# Nanobody variants against a DUF1934 domain-containing protein

Target, a DUF1934 domain-containing protein from Eubacteriales: MGRKILLRIRGSRLDRDGKSNTMELITEGHLSEKDGIYYIEYEESRISGMEGVKNLISVREDKVSMQRSGSRPDRFLFEQGKKYMSSYQTSCGALQMGIYPIEVTHEMGENQGQVDLKYQLDIGGRHTGTGELELFYS

Starting nanobody and first template, numbered sequentially along the chain: QLQLVESGGGLVQAGGSLRLSCTASGSKLIMGWFRQGPGKEREFVASIDWFSGTTYYVDSVKGRFTISRDNAKNTLYLQMNSLKSEDTAVYYCAAHQDPIIPLFDHWGKGTRVTVSS

The two are predicted to dock like this:
Amino acid sequence: MGRKILLRIRGSRLDRDGKSNTMELITEGHLSEKDGIYYIEYEESRISGMEGVKNLISVREDKVSMQRSGSRPDRFLFEQGKKYMSSYQTSCGALQMGIYPIEVTHEMGENQGQVDLKYQLDIGGRHTGTGELELFYS
Amino acid sequence: QLQLVESGGGLVQAGGSLRLSCTASGSKLIMGWFRQGPGKEREFVASIDWFSGTTYYVDSVKGRFTISRDNAKNTLYLQMNSLKSEDTAVYYCAAHQDPIIPLFDHWGKGTRVTVSS
Repeated sequence: MGRKILLRIRGSRLDRDGKSNTMELITEGHLSEKDGIYYIEYEESRISGMEGVKNLISVREDKVSMQRSGSRPDRFLFEQGKKYMSSYQTSCGALQMGIYPIEVTHEMGENQGQVDLKYQLDIGGRHTGTGELELFYS
Repeated sequence: QLQLVESGGGLVQAGGSLRLSCTASGSKLIMGWFRQGPGKEREFVASIDWFSGTTYYVDSVKGRFTISRDNAKNTLYLQMNSLKSEDTAVYYCAAHQDPIIPLFDHWGKGTRVTVSS
């Protein structure tokens, strides 16, 4: 368990004009570092039926990964220019998922930091559009 | 792109009922209803896992509101019974499509519900 941090997480889906609705979550989390890898942990609370889901974000020089636990375990990997194929589990079976990172940037510090992800996403073989996730801690 | 279109809002007397609908064509994992009352922040009302049908409600509406869906029609419903003046708000349909984003990522324009005393 690492240092307590304040997380601001901003997510959006982008349309052809480059903008759509943006949501922001402010929550507590924990930051740790081992062997040059930064780890951010936080739990979902009281929103969207994802209560009890624990998220672990690992930030390396060239890669960002996200793991979710609880009732819906998922793993996502972001490395610029490289697609990642995975199965996404649903209550009715697995869906094939493709992540196509467009931008993977981060600035990680002991006192504050930022992770920025932009990607295209396919679910079940269908393009769902472009997503953007921005994470700030202090 | 997932599109959400609400309908069913209107004026109703306290103690009355309304049913809201939201058509939602496209892939989605979870759908829900939020509301924003005059001078208040948007608040969660209810959600449903689109595949399993598992529901979750904010305490203030338990026993009065029922969320449901019709998979064949791609339609989300909110049955609102025993309405109170405090339920007056713009009601928004919302969806969680992108499992990478930990928040509802699509929103409708809203439908207004006014409960008169």

All structures and binding changes described here come from computational prediction, and none are laboratory measurements.

1. Swapping I30->T in the nanobody leaves predicted binding about the same. I30 rests against target M50, whereas the smaller, more polar threonine has no lasting partner. That hydrophobic contact seems dispensable here, though a new one between binder Q97 and target T128 may compensate. The template keeps I30.

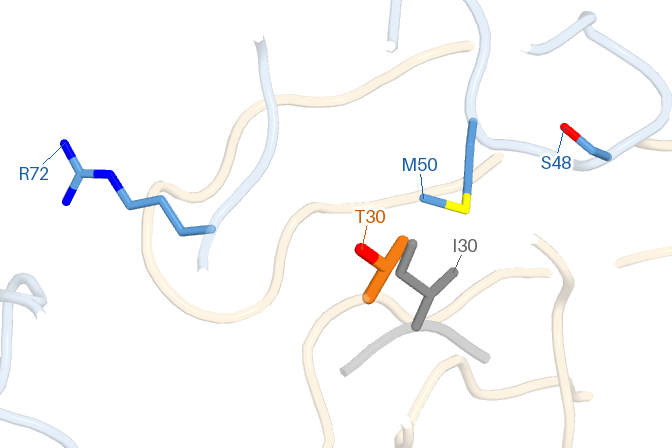
The I30->T swap near target S48, M50 and R72, with the old side chain in gray, the new one in orange and target residues in blue. In every panel, a dashed line is a polar contact in that particular model; the description keeps to bonds found in a majority of the models.

2. The double mutant I30->A, P102->A is predicted to impair binding. Position 30 again lets go of target M50, and position 102 trades target I9 for M50. Binder L103 also loses target L25. Since position 30 tolerates threonine, losing the rigid proline is the likelier cause, but neither swap is tested alone.

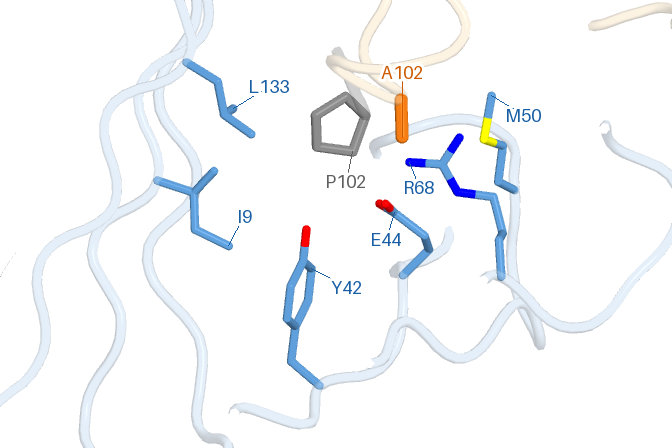
P102->A, shown with target I9, E44, M50 and R68.

3. With P99->V, predicted affinity falls sharply. P99 lies against target F76 and M97, and its backbone hydrogen-bonds to target R68. The mutant cannot be placed reliably on the target. Valine is also small and hydrophobic, which suggests that proline's constraint on the loop backbone matters.

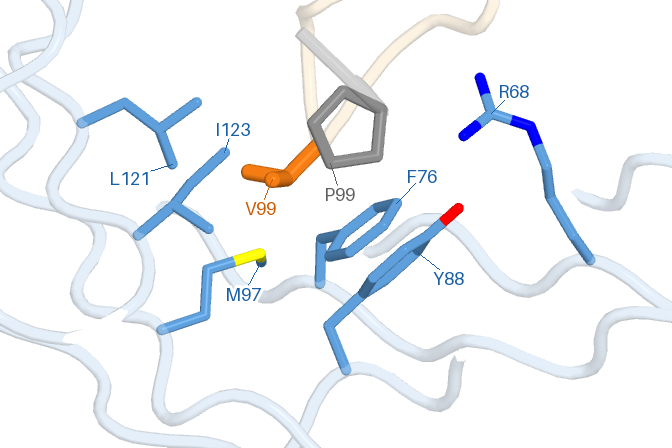
P99->V laid onto the template's pose, with target R68, F76 and M97.

4. P99->F is predicted to diminish binding greatly. An aromatic ring could in principle suit target F76 and M97, but no dependable binding mode emerges. Extra hydrophobic surface apparently cannot replace proline's compact shape.

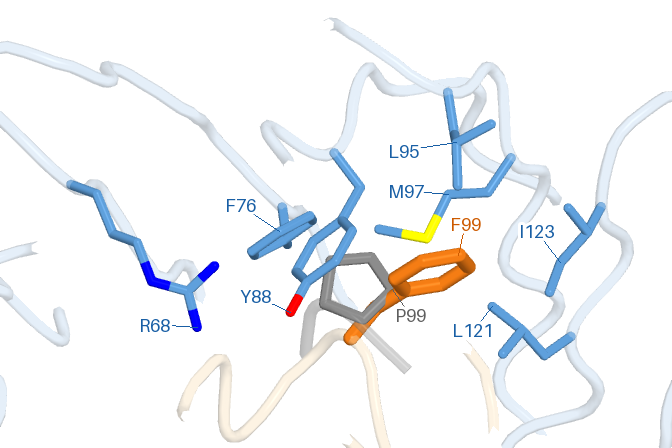
P99->F among target R68, F76, Y88 and M97.

5. L29->Y is predicted to improve binding. Leucine touches target Y88, while tyrosine lies against target M50, R72 and P73 and hydrogen-bonds to S71. Binder H96 also exchanges its contact with target M50 for a hydrogen bond to the backbone of target S48. This partly polar region may suit a neutral polar side chain better than leucine. The mutant becomes the template.

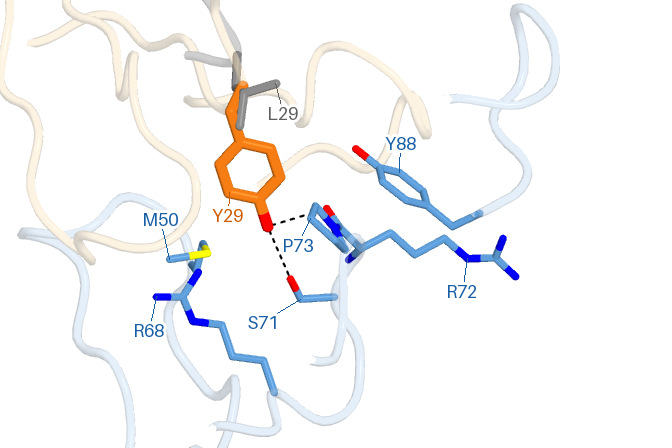
L29->Y with target M50, S71, R72, P73 and Y88.

6. Predicted binding is reduced by S47->Q. The serine sits against target G49 and hydrogen-bonds to its backbone. Glutamine instead reaches target I47 and S48, bonding to the latter's backbone. The nanobody shifts, and its Y29 loses target S71 and P73. The longer side chain probably cannot fit the close approach that serine allows.

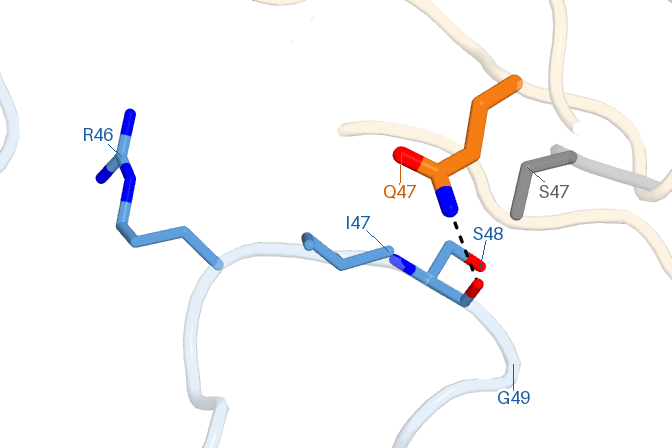
S47->Q beside target R46, I47, S48 and G49.

7. Together, D98->N and P102->L cause a large drop in predicted affinity. In the template, D98 forms a salt bridge with target R13 and a hydrogen bond with target Y119, while P102 touches target I9. The mutant has no trustworthy placement. Removing the charge, replacing the proline with a bulkier residue, or both could be responsible.

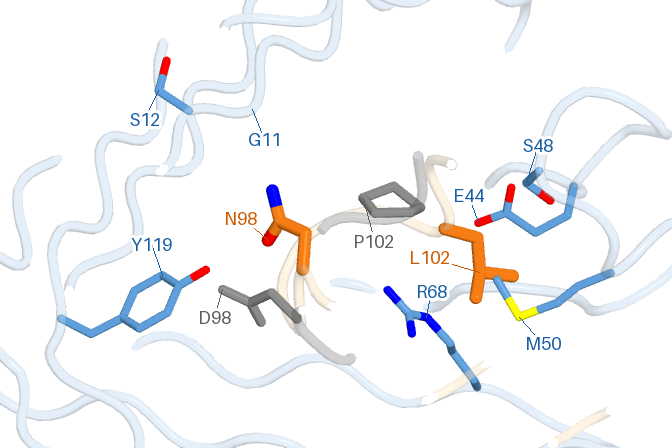
D98->N and P102->L laid onto the template's pose, with target G11, E44, R68 and Y119.

8. H96->R is predicted to boost binding. Arginine keeps histidine's hydrogen bond to the backbone of target S48 and adds a salt bridge to target E44. That pairing appears to outweigh the nearby positive charge of target R68, which now hydrogen-bonds to binder Y29. R96 joins Y29 in the template.

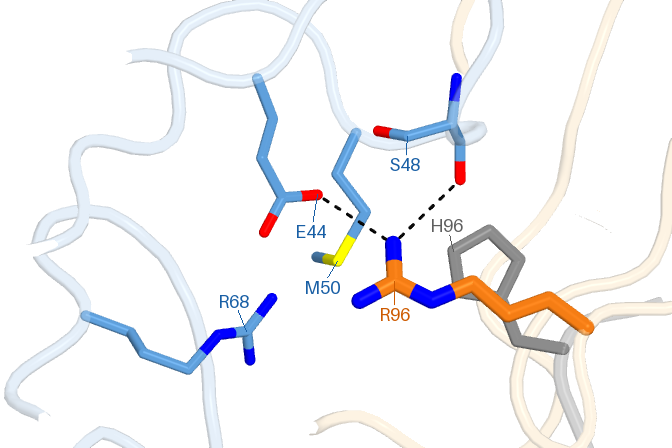
H96->R with target E44, S48, M50 and R68.

9. Predicted affinity falls with D49->W. Aspartate only grazes target R72, whereas tryptophan presses against both R72 and M50. However, binder S47 loses its hold on target G49, and binder Y29 loses its hydrogen bond to target S71. The bulky ring seems to make its contacts at its neighbours' expense.

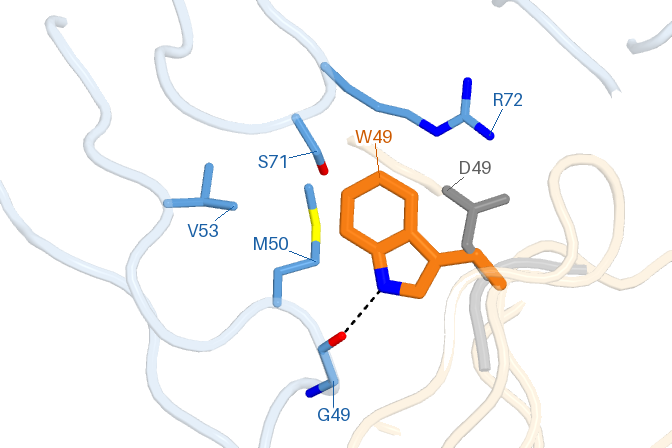
D49->W near target G49, M50, S71 and R72.

10. With Y29->T, predicted binding is essentially unchanged. Tyrosine contacts target M50 and P73 and hydrogen-bonds to R68, S71 and the R72 backbone, while threonine merely brushes target M97. Those tyrosine contacts therefore look optional. New contacts elsewhere, such as binder I100 with target L133, may compensate, or the gain in mutant 5 may owe something to removing leucine. The template keeps Y29.

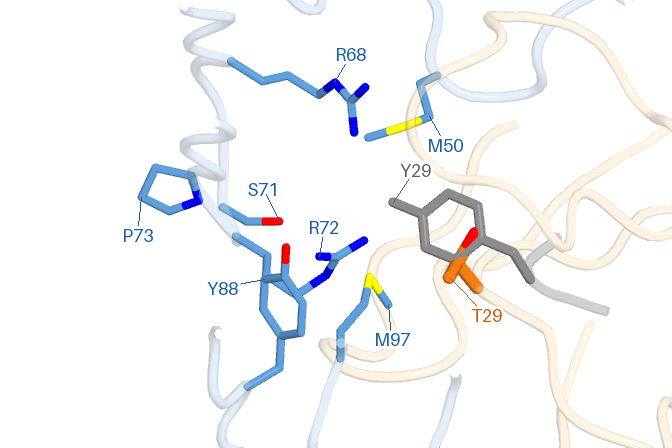
Y29->T with target M50, R68, S71, P73 and M97.

11. F104->A is predicted to impair binding severely. The phenyl ring covers target I47, S48 and G49, at the end of a short helix, and without it no reliable complex is obtained. A methyl group is probably too small to anchor the nanobody on this patch.

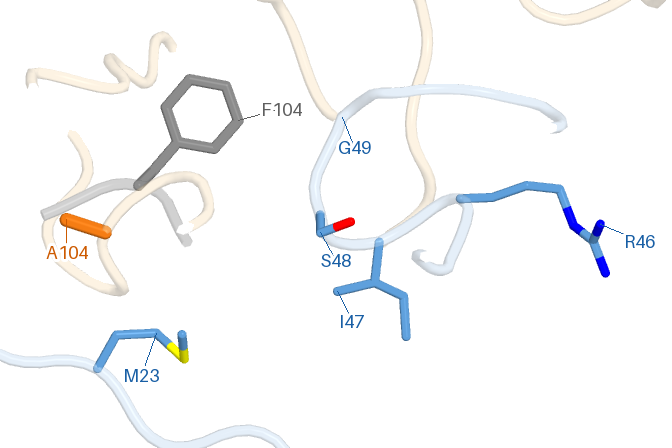
F104->A beside target R46, I47, S48 and G49.

12. P99->D lowers predicted affinity. Aspartate keeps the contact with target F76, loses M97 and forms salt bridges with R68 and R72, although it also approaches the negative charge of target D74. Binder Y29 loses target M50 and R68. The salt bridges may explain why the loss is milder than with valine or phenylalanine, but they do not appear to make up for the proline.

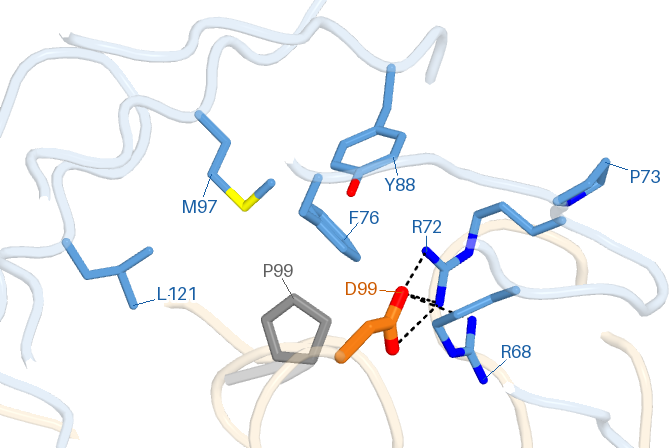
P99->D among target R68, R72, F76 and M97.

13. Predicted binding is greatly reduced when Y29->E is paired with P99->E. Both glutamates form salt bridges with target R68 and R72. Tyrosine's packing is gone, and E99 touches target F76 and Y88 but lies near D74. Binder D98 also stops packing against target R13. Crowding acids around the same arginines may be costly, though the two swaps' shares cannot be separated.

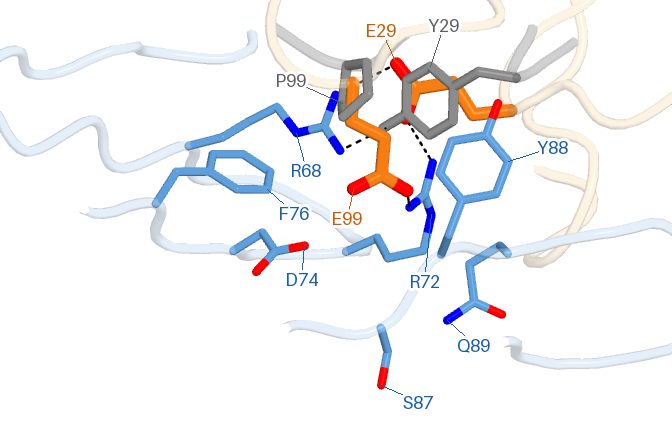
Y29->E and P99->E with target R68, R72, D74, F76 and Y88.

14. F104->Y is predicted to diminish binding. Both rings contact target I47, S48 and G49, so the direct contacts do not explain the result. Accommodating the hydroxyl may disturb other positions, since binder S47, P102 and L103 lose packing against target G49, E44 and L25, respectively.

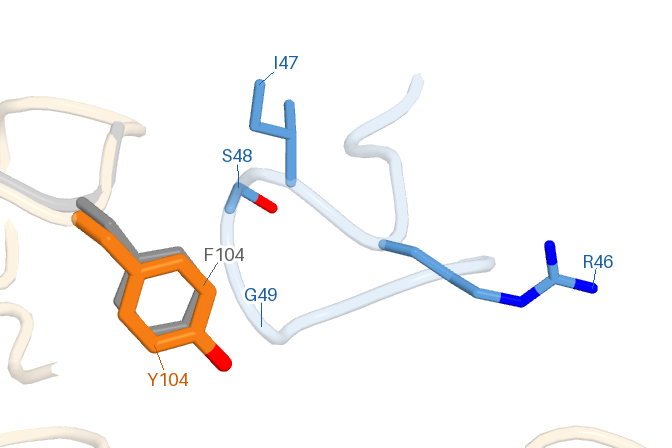
F104->Y beside target R46, I47, S48 and G49.

15. Predicted affinity rises with Y56->W and L103->W together. W56 keeps target M50, adds G49 and E51, and hydrogen-bonds to the E51 backbone. W103 keeps target M23, E24 and L25 and also reaches G11. Elsewhere, binder D49 gains a salt bridge with target R72, and binder Y29 bonds to target D74 in place of S71 and R72. The broad rings plausibly cover more surface, though neither can be credited alone. Both enter the template.

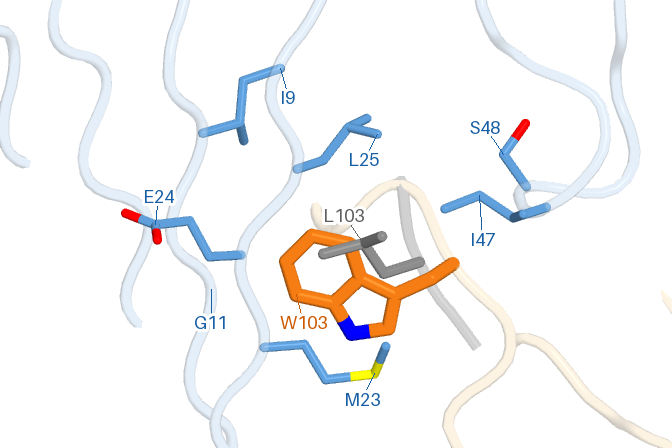
L103->W with target G11, M23, E24 and L25.

16. Combining S47->N with P99->F is predicted to impair binding heavily. Asparagine loses serine's hydrogen bond to target G49 and only skims G49 and R72. Phenylalanine keeps proline's partners and adds target I99 and I123, but binder Y29 loses its bonds to target R68 and D74. Mutant 4 suggests that P99->F could account for the drop, leaving the effect of S47->N uncertain. Neither is kept.

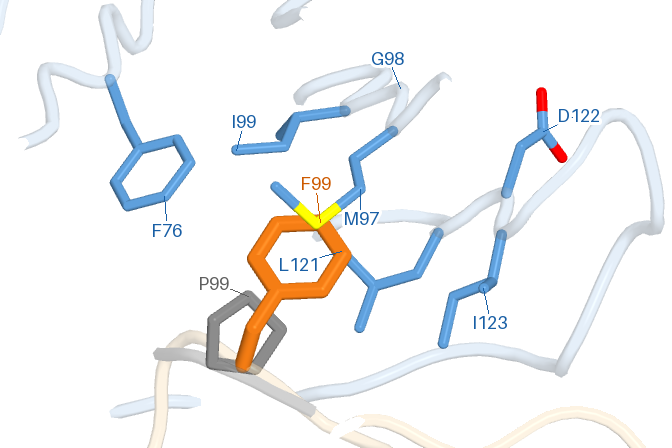
P99->F among target F76, M97, I99, L121 and I123.

The best design in the series is mutant 15, which carries L29->Y, Y56->W, H96->R and L103->W. Its interface is modelled with confidence, and its predicted binding is much improved over the start.

Final sequence: QLQLVESGGGLVQAGGSLRLSCTASGSKYIMGWFRQGPGKEREFVASIDWFSGTTWYVDSVKGRFTISRDNAKNTLYLQMNSLKSEDTAVYYCAARQDPIIPWFDHWGKGTRVTVSS

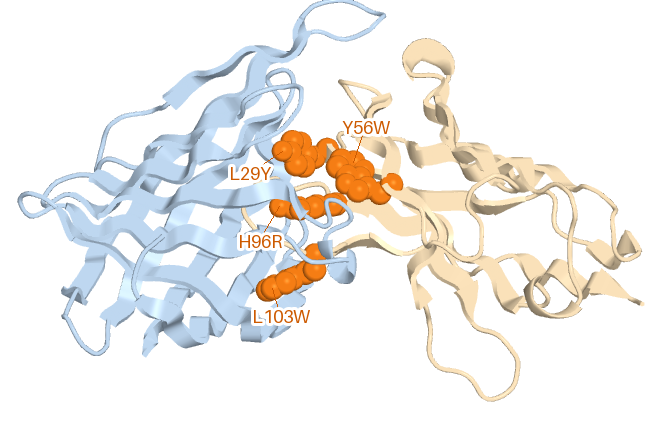
The final complex, with the target in pale blue, the nanobody in pale orange and side chains that differ from the start as orange spheres.

Against this target, the predictions favor an interface carried by binder residues 96 to 104. Arginine at 96 pairs with target E44, and aspartate at 98 with target R13 and Y119. Binder P99 and I100 occupy the hydrophobic surface around target F76, and proline outperforms every replacement tried at 99. Position 104 favors phenylalanine over both alanine and tyrosine. D98 and P102 look worth keeping, although they are changed only in double mutants, and I100 is never varied.

Around that core, the predictions favor a small serine at 47 against target G49, and tryptophans at 56 and 103, taken as a pair. Position 29 does about equally well with tyrosine or threonine, and position 30 with isoleucine or threonine. They disfavor a longer side chain at 47, tryptophan at 49, and giving up P99 to gain salt bridges or hydrophobic contact.